Recognition of a Xenopus interleukin-18-like protein by a designed nanobody

The starting design is a nanobody (VHH) that rests against strands and loops of the interleukin-18-like protein of Xenopus laevis, using all three of its complementarity-determining regions (CDRs). All structures and binding effects described here are computed estimates, and only experiments could confirm them.

Target sequence: MASYHCCPKICLEDEVDGFRLDKFSQPTATNLKNCMQHLLTFVHDVEPFAIFLPDENTEEHQAIFLLHKYRENCQHQNGLAVVFSKCSDNKMYVLCSSSCGEISFKEREIPNNIQSQASECIFYQRTFSDGSSSLRFESSVKKNFYLACEETESFQKLILKYCPPGNLDETIAMYISILPNYK

Starting nanobody: QVQLVESGGGLVQAGGSLRLSCAASGNVHGIIAWGWYRQTPGSQRELVATIQAGTKNHAGNTNYVDSVKGRFTISGDNAKNTVYLQMSSLKPEDTAVYYCNLVIYNPSEGKIEKYWGQGTQVTVSS

Co-folded model of the target and the binder:
Amino acid sequence: MASYHCCPKICLEDEVDGFRLDKFSQPTATNLKNCMQHLLTFVHDVEPFAIFLPDENTEEHQAIFLLHKYRENCQHQNGLAVVFSKCSDNKMYVLCSSSCGEISFKEREIPNNIQSQASECIFYQRTFSDGSSSLRFESSVKKNFYLACEETESFQKLILKYCPPGNLDETIAMYISILPNYK
Amino acid sequence: QVQLVESGGGLVQAGGSLRLSCAASGNVHGIIAWGWYRQTPGSQRELVATIQAGTKNHAGNTNYVDSVKGRFTISGDNAKNTVYLQMSSLKPEDTAVYYCNLVIYNPSEGKIEKYWGQGTQVTVSS
């Protein structure tokens, strides 16, 4: 299967493709934790959700998300483009953000090519800029909005949150652990 | 542990309106999401609408099956542990038993728990 829309070496003059799945990179099994060290946990019943819970309250399989790396056009270096997915009950769900600022998991396959300069499933992985190893994930469809956590009564919800350039907001900080032997 | 009781069903003419309520009692906390479902005899239970728990700064997301968009509105009242379904412009095909569903996080047991109500009949006459 070679589904890449290959952008020619002249990508400086022709930016017709937005994102291509990086064939040199296998999807990576990961855990994500927030600033409270709570683990992103997939809840799939009628409608898929993810919330942050303490490690001891999460079953291992609920906390494993696949990270897929994408390439942008050569001229267009907004950062490392990634897609998060979750397989549950033989269905693939993709984490999406909307221009209205909503987070959702949508049932779909991981596309080889995304013919748009912004996509609801694309996040830019960036350093947090506090000298730590933590990361932040900016929506490609809503500039300066990042995956973040926010308290509810009993758990922390995954949200999309505005953070102006130069600001340090720990609720946007995400900690990724790679699970190299997961099958 | 938690019981859900629906109310507000009944008989209504096409084009009319009804408001369904579902109240949760018992050890209710850690609400993740509410849902309304409906079922006709011989069919599988169909999702109608969902509402996720909001936060201090953000209202919870809502979702609707296409056949009810623009006609039905789901809303919640956290202080009363109650979810509502406002139904307007009702059609005979909306006739069904309507069930509420609640998904909670139980921190004492570290578990996500799901509860269903007993259902309330909605009948829309032509």

Numbering runs sequentially along each chain and follows no antibody scheme. Residues belong to the binder unless marked as the target's.

In CDR1, Ile32 lies on a hydrophobic patch of target Phe49, Ile51 and Phe155. CDR2 meets a more polar surface, where Thr55, Asn57 and His58 hydrogen-bond to target Glu150 and the Ala53 backbone to target Lys157. In CDR3, Tyr105 rests against target Leu53, Asn57, Ser154 and Phe155, Ile112 contacts target Val43, and Lys114 forms a salt bridge with target Asp45. Each round mutates the current lead, initially this design, and is judged against it.

Round 1 combines Gly54Leu and Ile112Leu. Gly54 in CDR2 only grazes target Thr152 and Lys157, while Ile112 sits against target Val43. The pair is predicted to be severely damaging and is dropped. Leu54 finds no stable contact, and Leu112 still meets target Val43, so the contacts neither explain the loss nor assign it to one mutation.

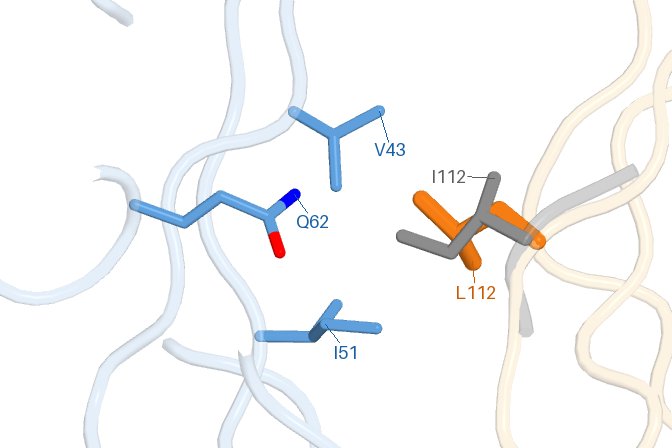
Ile112Leu, with the old side chain in gray, the new in orange, and target Val43, Ile51 and Gln62 in blue. Only one of the repeated predictions is pictured each time, with dashes for its possible hydrogen bonds; the text counts only contacts that most of the models share.

Round 2 makes Asn101Phe at the base of CDR3, where the asparagine brushes target Asp45 and Val46. The mutation is predicted to be tolerated, with no clear gain, and the current lead stays. The ring settles against target Val46, but added nonpolar contact alone is apparently not enough.

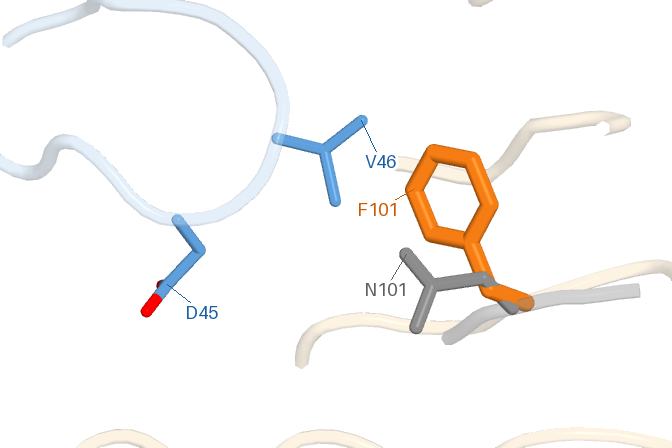
Asn101Phe beside target Asp45 and Val46.

In round 3, Gly54Ala adds a methyl group to the residue skirting target Thr152 and Lys157. The predicted effect is neutral, and glycine is retained. Ala54 makes no lasting contact with the target, and its acceptance suggests that the loop does not strictly need glycine's flexibility.

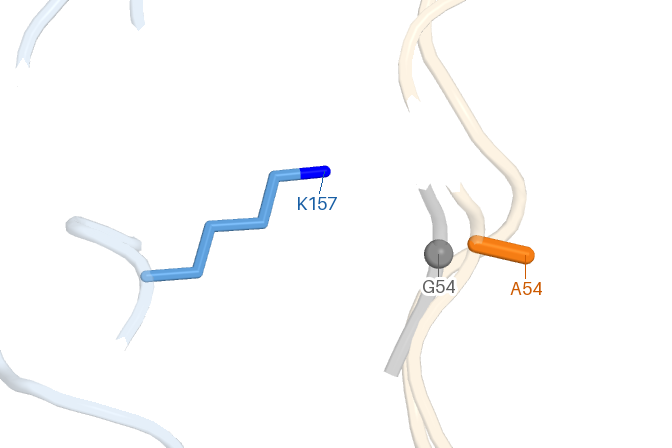
Gly54Ala, shown with target Lys157.

Round 4 introduces Asn101Pro, again replacing the asparagine that lightly touches target Asp45 and Val46. This is predicted to be advantageous, and the variant becomes the current lead. Pro101 lies against target Val46, and Lys114 gains a hydrogen bond to the backbone of target Asp45. Since phenylalanine reaches the same valine without benefit, proline probably helps by restricting the backbone and positioning CDR3.

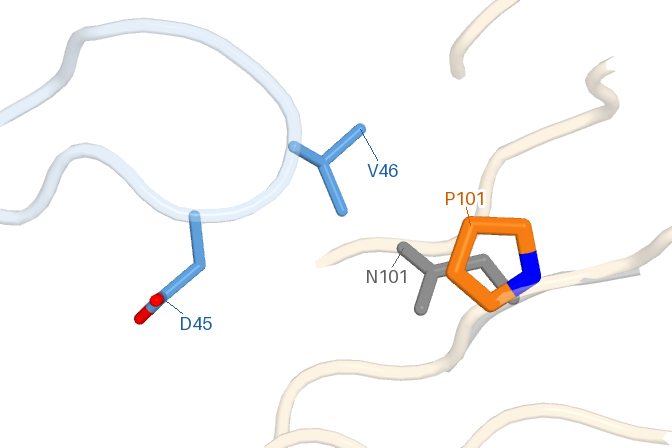
Asn101Pro beside target Asp45 and Val46.

Round 5 pairs two CDR1 mutations, Ile32Leu and Gly35Ser. Ile32 covers target Phe49, Ile51 and Phe155, and Gly35 just reaches target Val46. Together they are predicted to be tolerated without benefit, and neither is kept. Both new residues preserve those contacts. Elsewhere, gains such as a Lys114 salt bridge to target Asp45 may offset losses such as the Thr50 hydrogen bond to target Glu47.

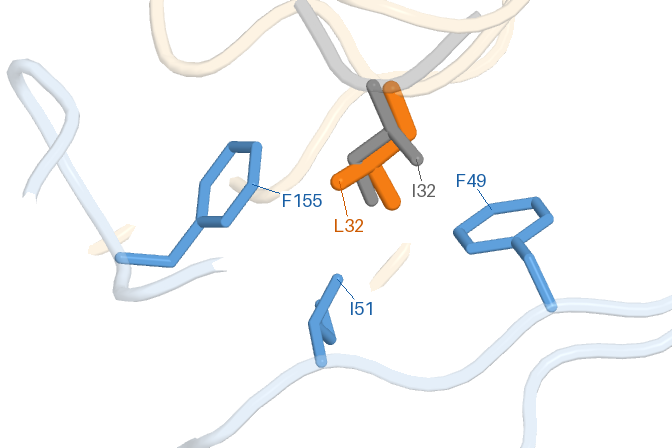
Ile32Leu among target Phe49, Ile51 and Phe155.

Gly30Arg, in round 6, replaces a CDR1 glycine at the fringe of target Ser154 and Phe155. It is predicted to be damaging and is set aside. Arg30 leans on target Ser154 and hydrogen-bonds to its backbone, while framework Asn61 loses its packing against target Glu102. Accommodating the long side chain may shift the binder at a cost greater than the new bond repays.

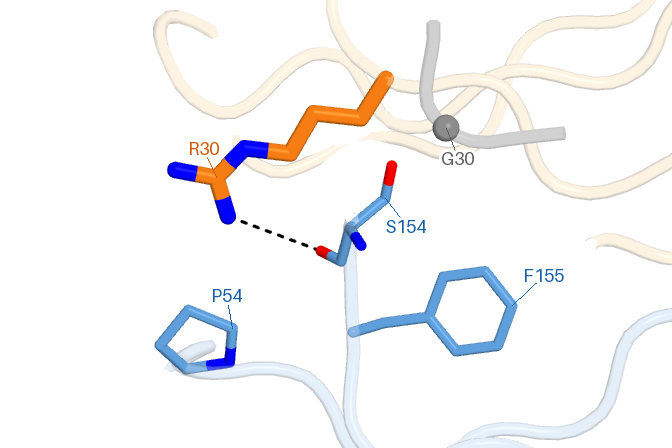
Gly30Arg with target Pro54, Ser154 and Phe155.

Round 7 brings Gly54Ser together with Pro107Glu. Gly54 has only glancing contact with target Thr152 and Lys157, and Pro107 in CDR3 has no stable partner on the target. Predicted to be advantageous, both mutations enter the current lead. Glu107 now rests on target Ser154, Ser54 grazes target Thr152, and Ala33 gains contact with target Val46. The added packing may account for the gain, although neither mutation can be credited alone.

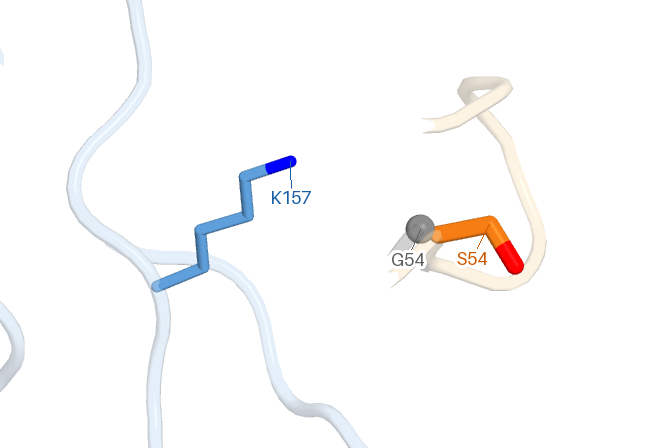
Gly54Ser, shown with target Lys157.

Round 8 tests Tyr105Ser. The tyrosine spans target Leu53, Asn57, Ser154 and Phe155, and hydrogen-bonds to that asparagine. The change is predicted to be severely damaging, so tyrosine stays. Serine scarcely reaches this surface, and packing also lapses between Ala33 and target Val46, Asn61 and target Glu102, and Val103 and target Asp45. The ring seems both to cover its own site and to steady the wider interface.

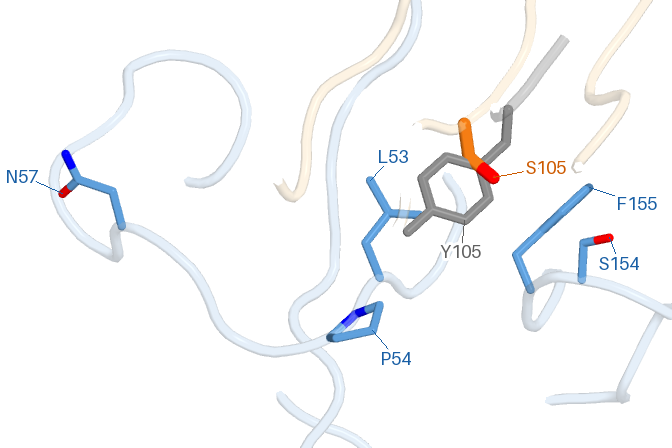
Tyr105Ser with target Leu53, Pro54, Asn57, Ser154 and Phe155.

In round 9, Pro101Tyr replaces the proline lying against target Val46. A damaging effect is predicted, and proline is kept. Tyr101 still contacts the valine, but hydrogen bonds are lost from framework Tyr37 to the target Val46 backbone and from Gln52 to target Glu47. Like round 2, this suggests that backbone shape counts for more here than aromatic surface.

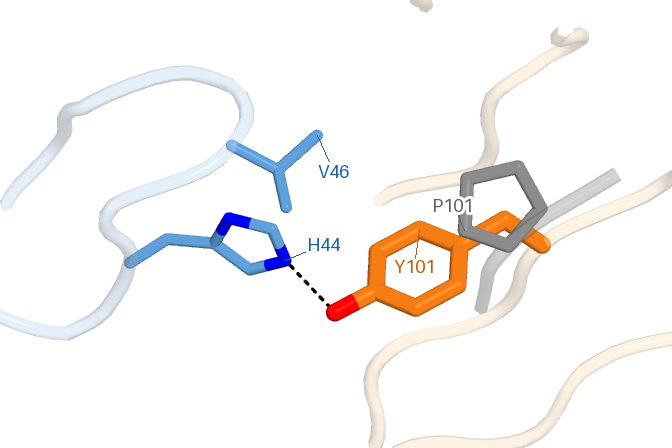
Pro101Tyr beside target His44 and Val46.

Round 10 combines Trp34Phe in CDR1 with Thr55Gln in CDR2. Trp34 only brushes target Val46, whereas Thr55 fits against target Glu150 and Lys157 and hydrogen-bonds to the glutamate. The combination is predicted to be highly damaging and is discarded. Phe34 remains peripheral, Gln55 makes only faint contact, and Asn57 and His58 also lose hydrogen bonds to target Glu150. Disruption of this polar cluster is a likely cause, though losing the tryptophan may contribute.

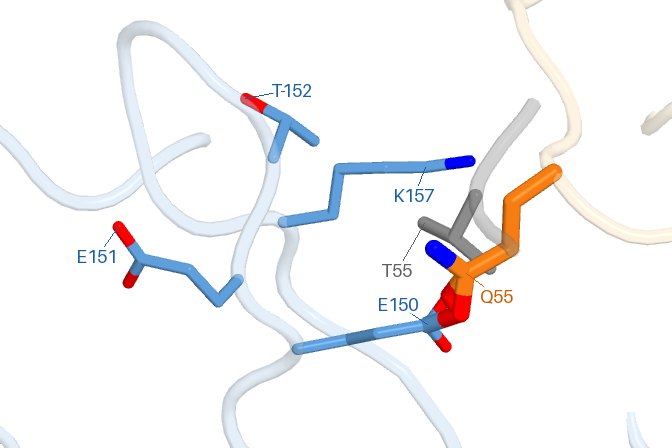
Thr55Gln with target Glu150, Glu151, Thr152 and Lys157.

Leu102Tyr, in round 11, alters a CDR3 residue in marginal contact with target Val46. It is predicted to be damaging and is not adopted. Tyr102 has no stable target contact, and Ala33 loses its packing on target Val46. The effect is probably indirect, perhaps from the larger ring disturbing the binder's own loops.

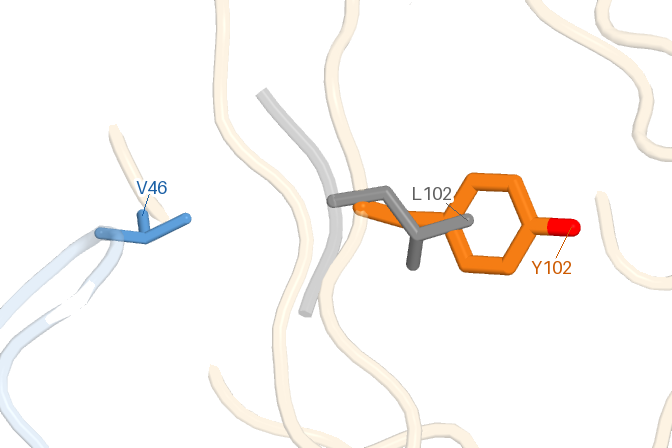
Leu102Tyr, shown with target Val46.

Round 12 makes Gly110Ala in CDR3, where the glycine skims target Asn57. The prediction is that this is damaging, leaving the current lead unchanged. Ala110 makes fuller contact with target Asn57, but Val103 no longer rests on target Asp45. The loop may need a conformation that glycine adopts more easily.

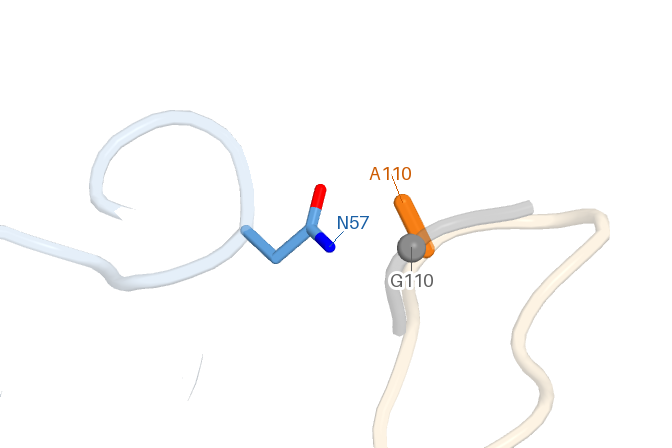
Gly110Ala beside target Asn57.

In round 13, Tyr105Asn puts a short amide in place of the side chain that covers target Leu53, Ser154 and Phe155 and bonds to target Asn57. The mutation is predicted to be severely damaging and is rejected. Asn105 hydrogen-bonds to the target Ser154 backbone, but the ring's packing disappears, as does that of Ile112 on target Val43. A polar bond appears to be a poor substitute for broad aromatic contact.

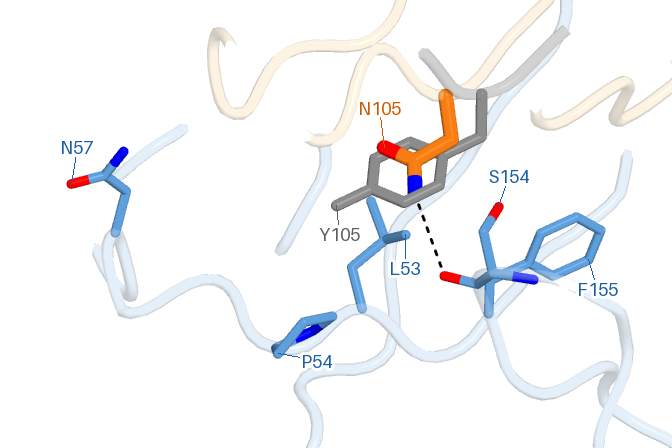
Tyr105Asn with target Leu53, Pro54, Asn57, Ser154 and Phe155.

Round 14 introduces Ile32Trp at the residue seated on target Phe49, Ile51 and Phe155. The predicted result is highly damaging, and isoleucine remains. Tryptophan keeps both phenylalanines but trades target Ile51 for target Val43, while neighboring Ala33 loses its hold on target Val46 and Phe49. Since leucine is accommodated in round 5, excess bulk is the likely problem.

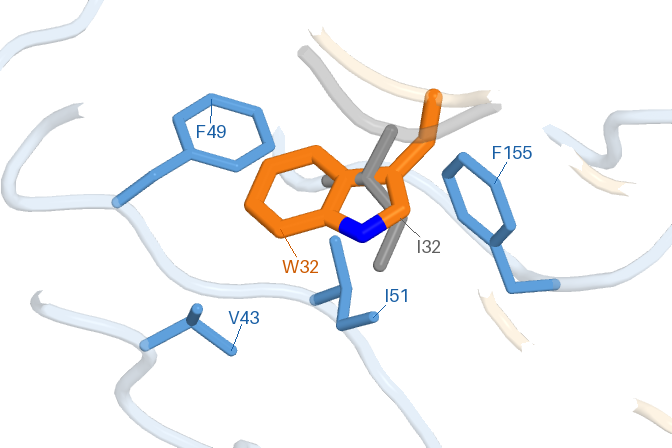
Ile32Trp among target Val43, Phe49, Ile51 and Phe155.

His58Arg, in round 15, replaces a CDR2 histidine that hydrogen-bonds to target Glu150. It is predicted to be advantageous and joins the current lead. Arg58 lies along target Ile159 and hydrogen-bonds to the backbone of target Leu160. Target Glu151 gains packing from Thr55 and a backbone-to-backbone hydrogen bond with Lys56, although Glu107 no longer rests on target Ser154. Arginine plausibly suits this strand because its long stem offers nonpolar contact while its tip donates a hydrogen bond.

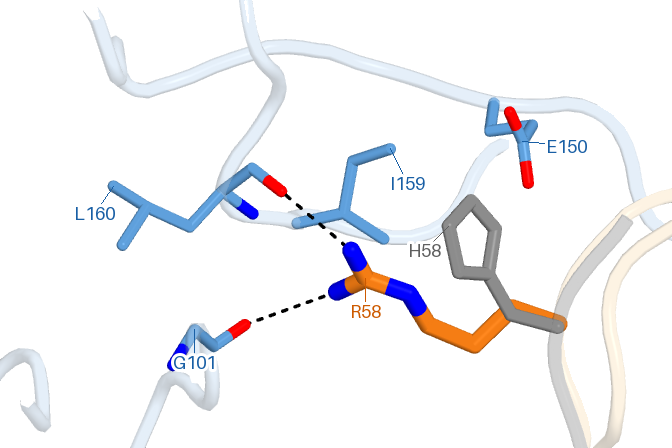
His58Arg with target Gly101, Glu150, Ile159 and Leu160.

Round 16 tests Ile112Ser, at a residue that in the current lead sits against target Leu53. This is predicted to be severely damaging and is not carried forward. Ser112 merely grazes target Asp45. A small polar side chain presumably leaves uncovered the hydrophobic surface that isoleucine shields from water.

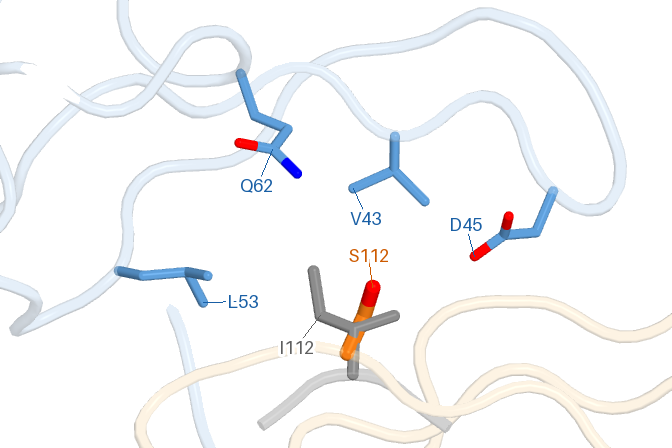
Ile112Ser with target Val43, Asp45, Leu53 and Gln62.

Round 17 pairs Ser54Asp with Tyr105Lys. Ser54 lightly touches target Thr152, and Tyr105 retains its site on target Leu53, Asn57, Ser154 and Phe155. Predicted to be highly damaging, the pair is dropped. Asp54 stays marginal, while Lys105 reaches target Leu53 and bonds to the target Ser154 backbone but gives up target Asn57 and Phe155. The other substitutions at 105 point to the missing ring, though a cost from aspartate cannot be excluded.

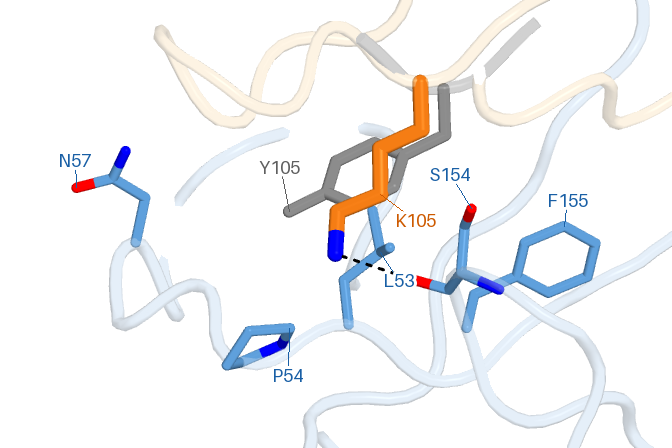
Tyr105Lys with target Leu53, Pro54, Asn57, Ser154 and Phe155.

In round 18, Arg58Asn shortens the side chain that contacts target Ile159 and the target Leu160 backbone. The mutation is predicted to be severely damaging, and arginine stays. Asn58 hydrogen-bonds to target Glu150, as the original histidine does, while Gln52 loses its grip on target Lys157 and Thr55 its packing on target Glu151. Reaching the neighboring strand seems worth more than another bond to the glutamate.

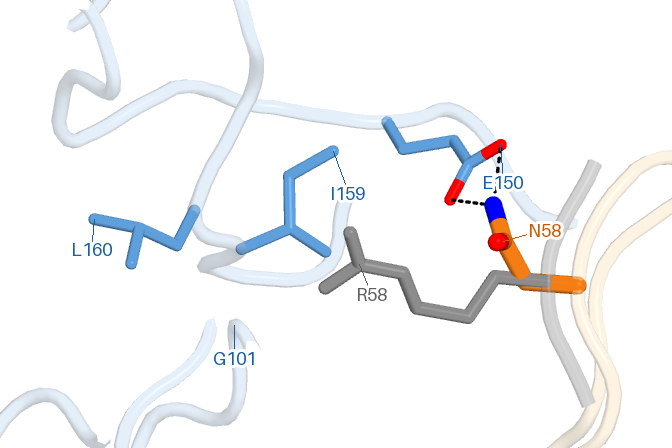
Arg58Asn with target Gly101, Glu150, Ile159 and Leu160.

The best design overall is the lead from round 15, carrying Gly54Ser, His58Arg, Asn101Pro and Pro107Glu. It is predicted to be far better than the starting nanobody, and its interface is modelled with confidence.

Final nanobody: QVQLVESGGGLVQAGGSLRLSCAASGNVHGIIAWGWYRQTPGSQRELVATIQASTKNRAGNTNYVDSVKGRFTISGDNAKNTVYLQMSSLKPEDTAVYYCPLVIYNESEGKIEKYWGQGTQVTVSS

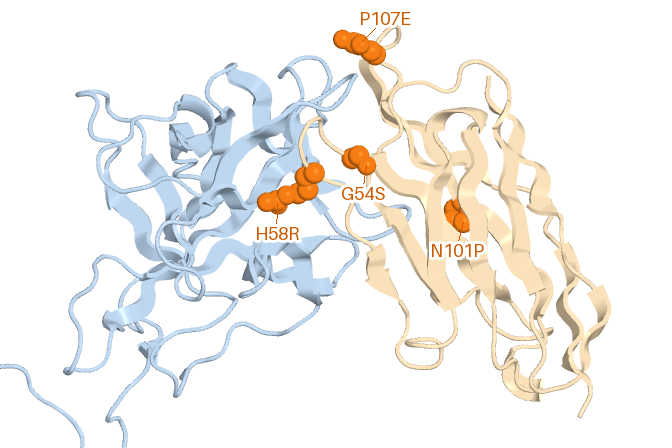
The final complex, with the target in pale blue, the binder in pale orange and the side chains that differ from the start as orange spheres.

Against this target, the predictions favor well-fitted hydrophobic contacts alongside a polar CDR2 network. The former call for tyrosine at 105 across target Leu53, Asn57, Ser154 and Phe155, a medium-sized aliphatic residue at 32 on target Phe49, Ile51 and Phe155, and isoleucine at 112 near target Leu53. In CDR2 they favor arginine at 58, long enough to reach target Ile159 and Leu160, and probably threonine at 55 against target Glu150. Proline is preferred at 101, beside target Val46, and Ser54 and Glu107 are supported only as a pair.

The same predictions argue against short polar residues at 105 or 112, tryptophan at 32, a short side chain at 58, tyrosine at 101 or 102, and the tested replacements of Gly30 and Gly110. A new local contact often comes with losses elsewhere, and the favored designs are those that add contact while the rest of the interface stays largely in place.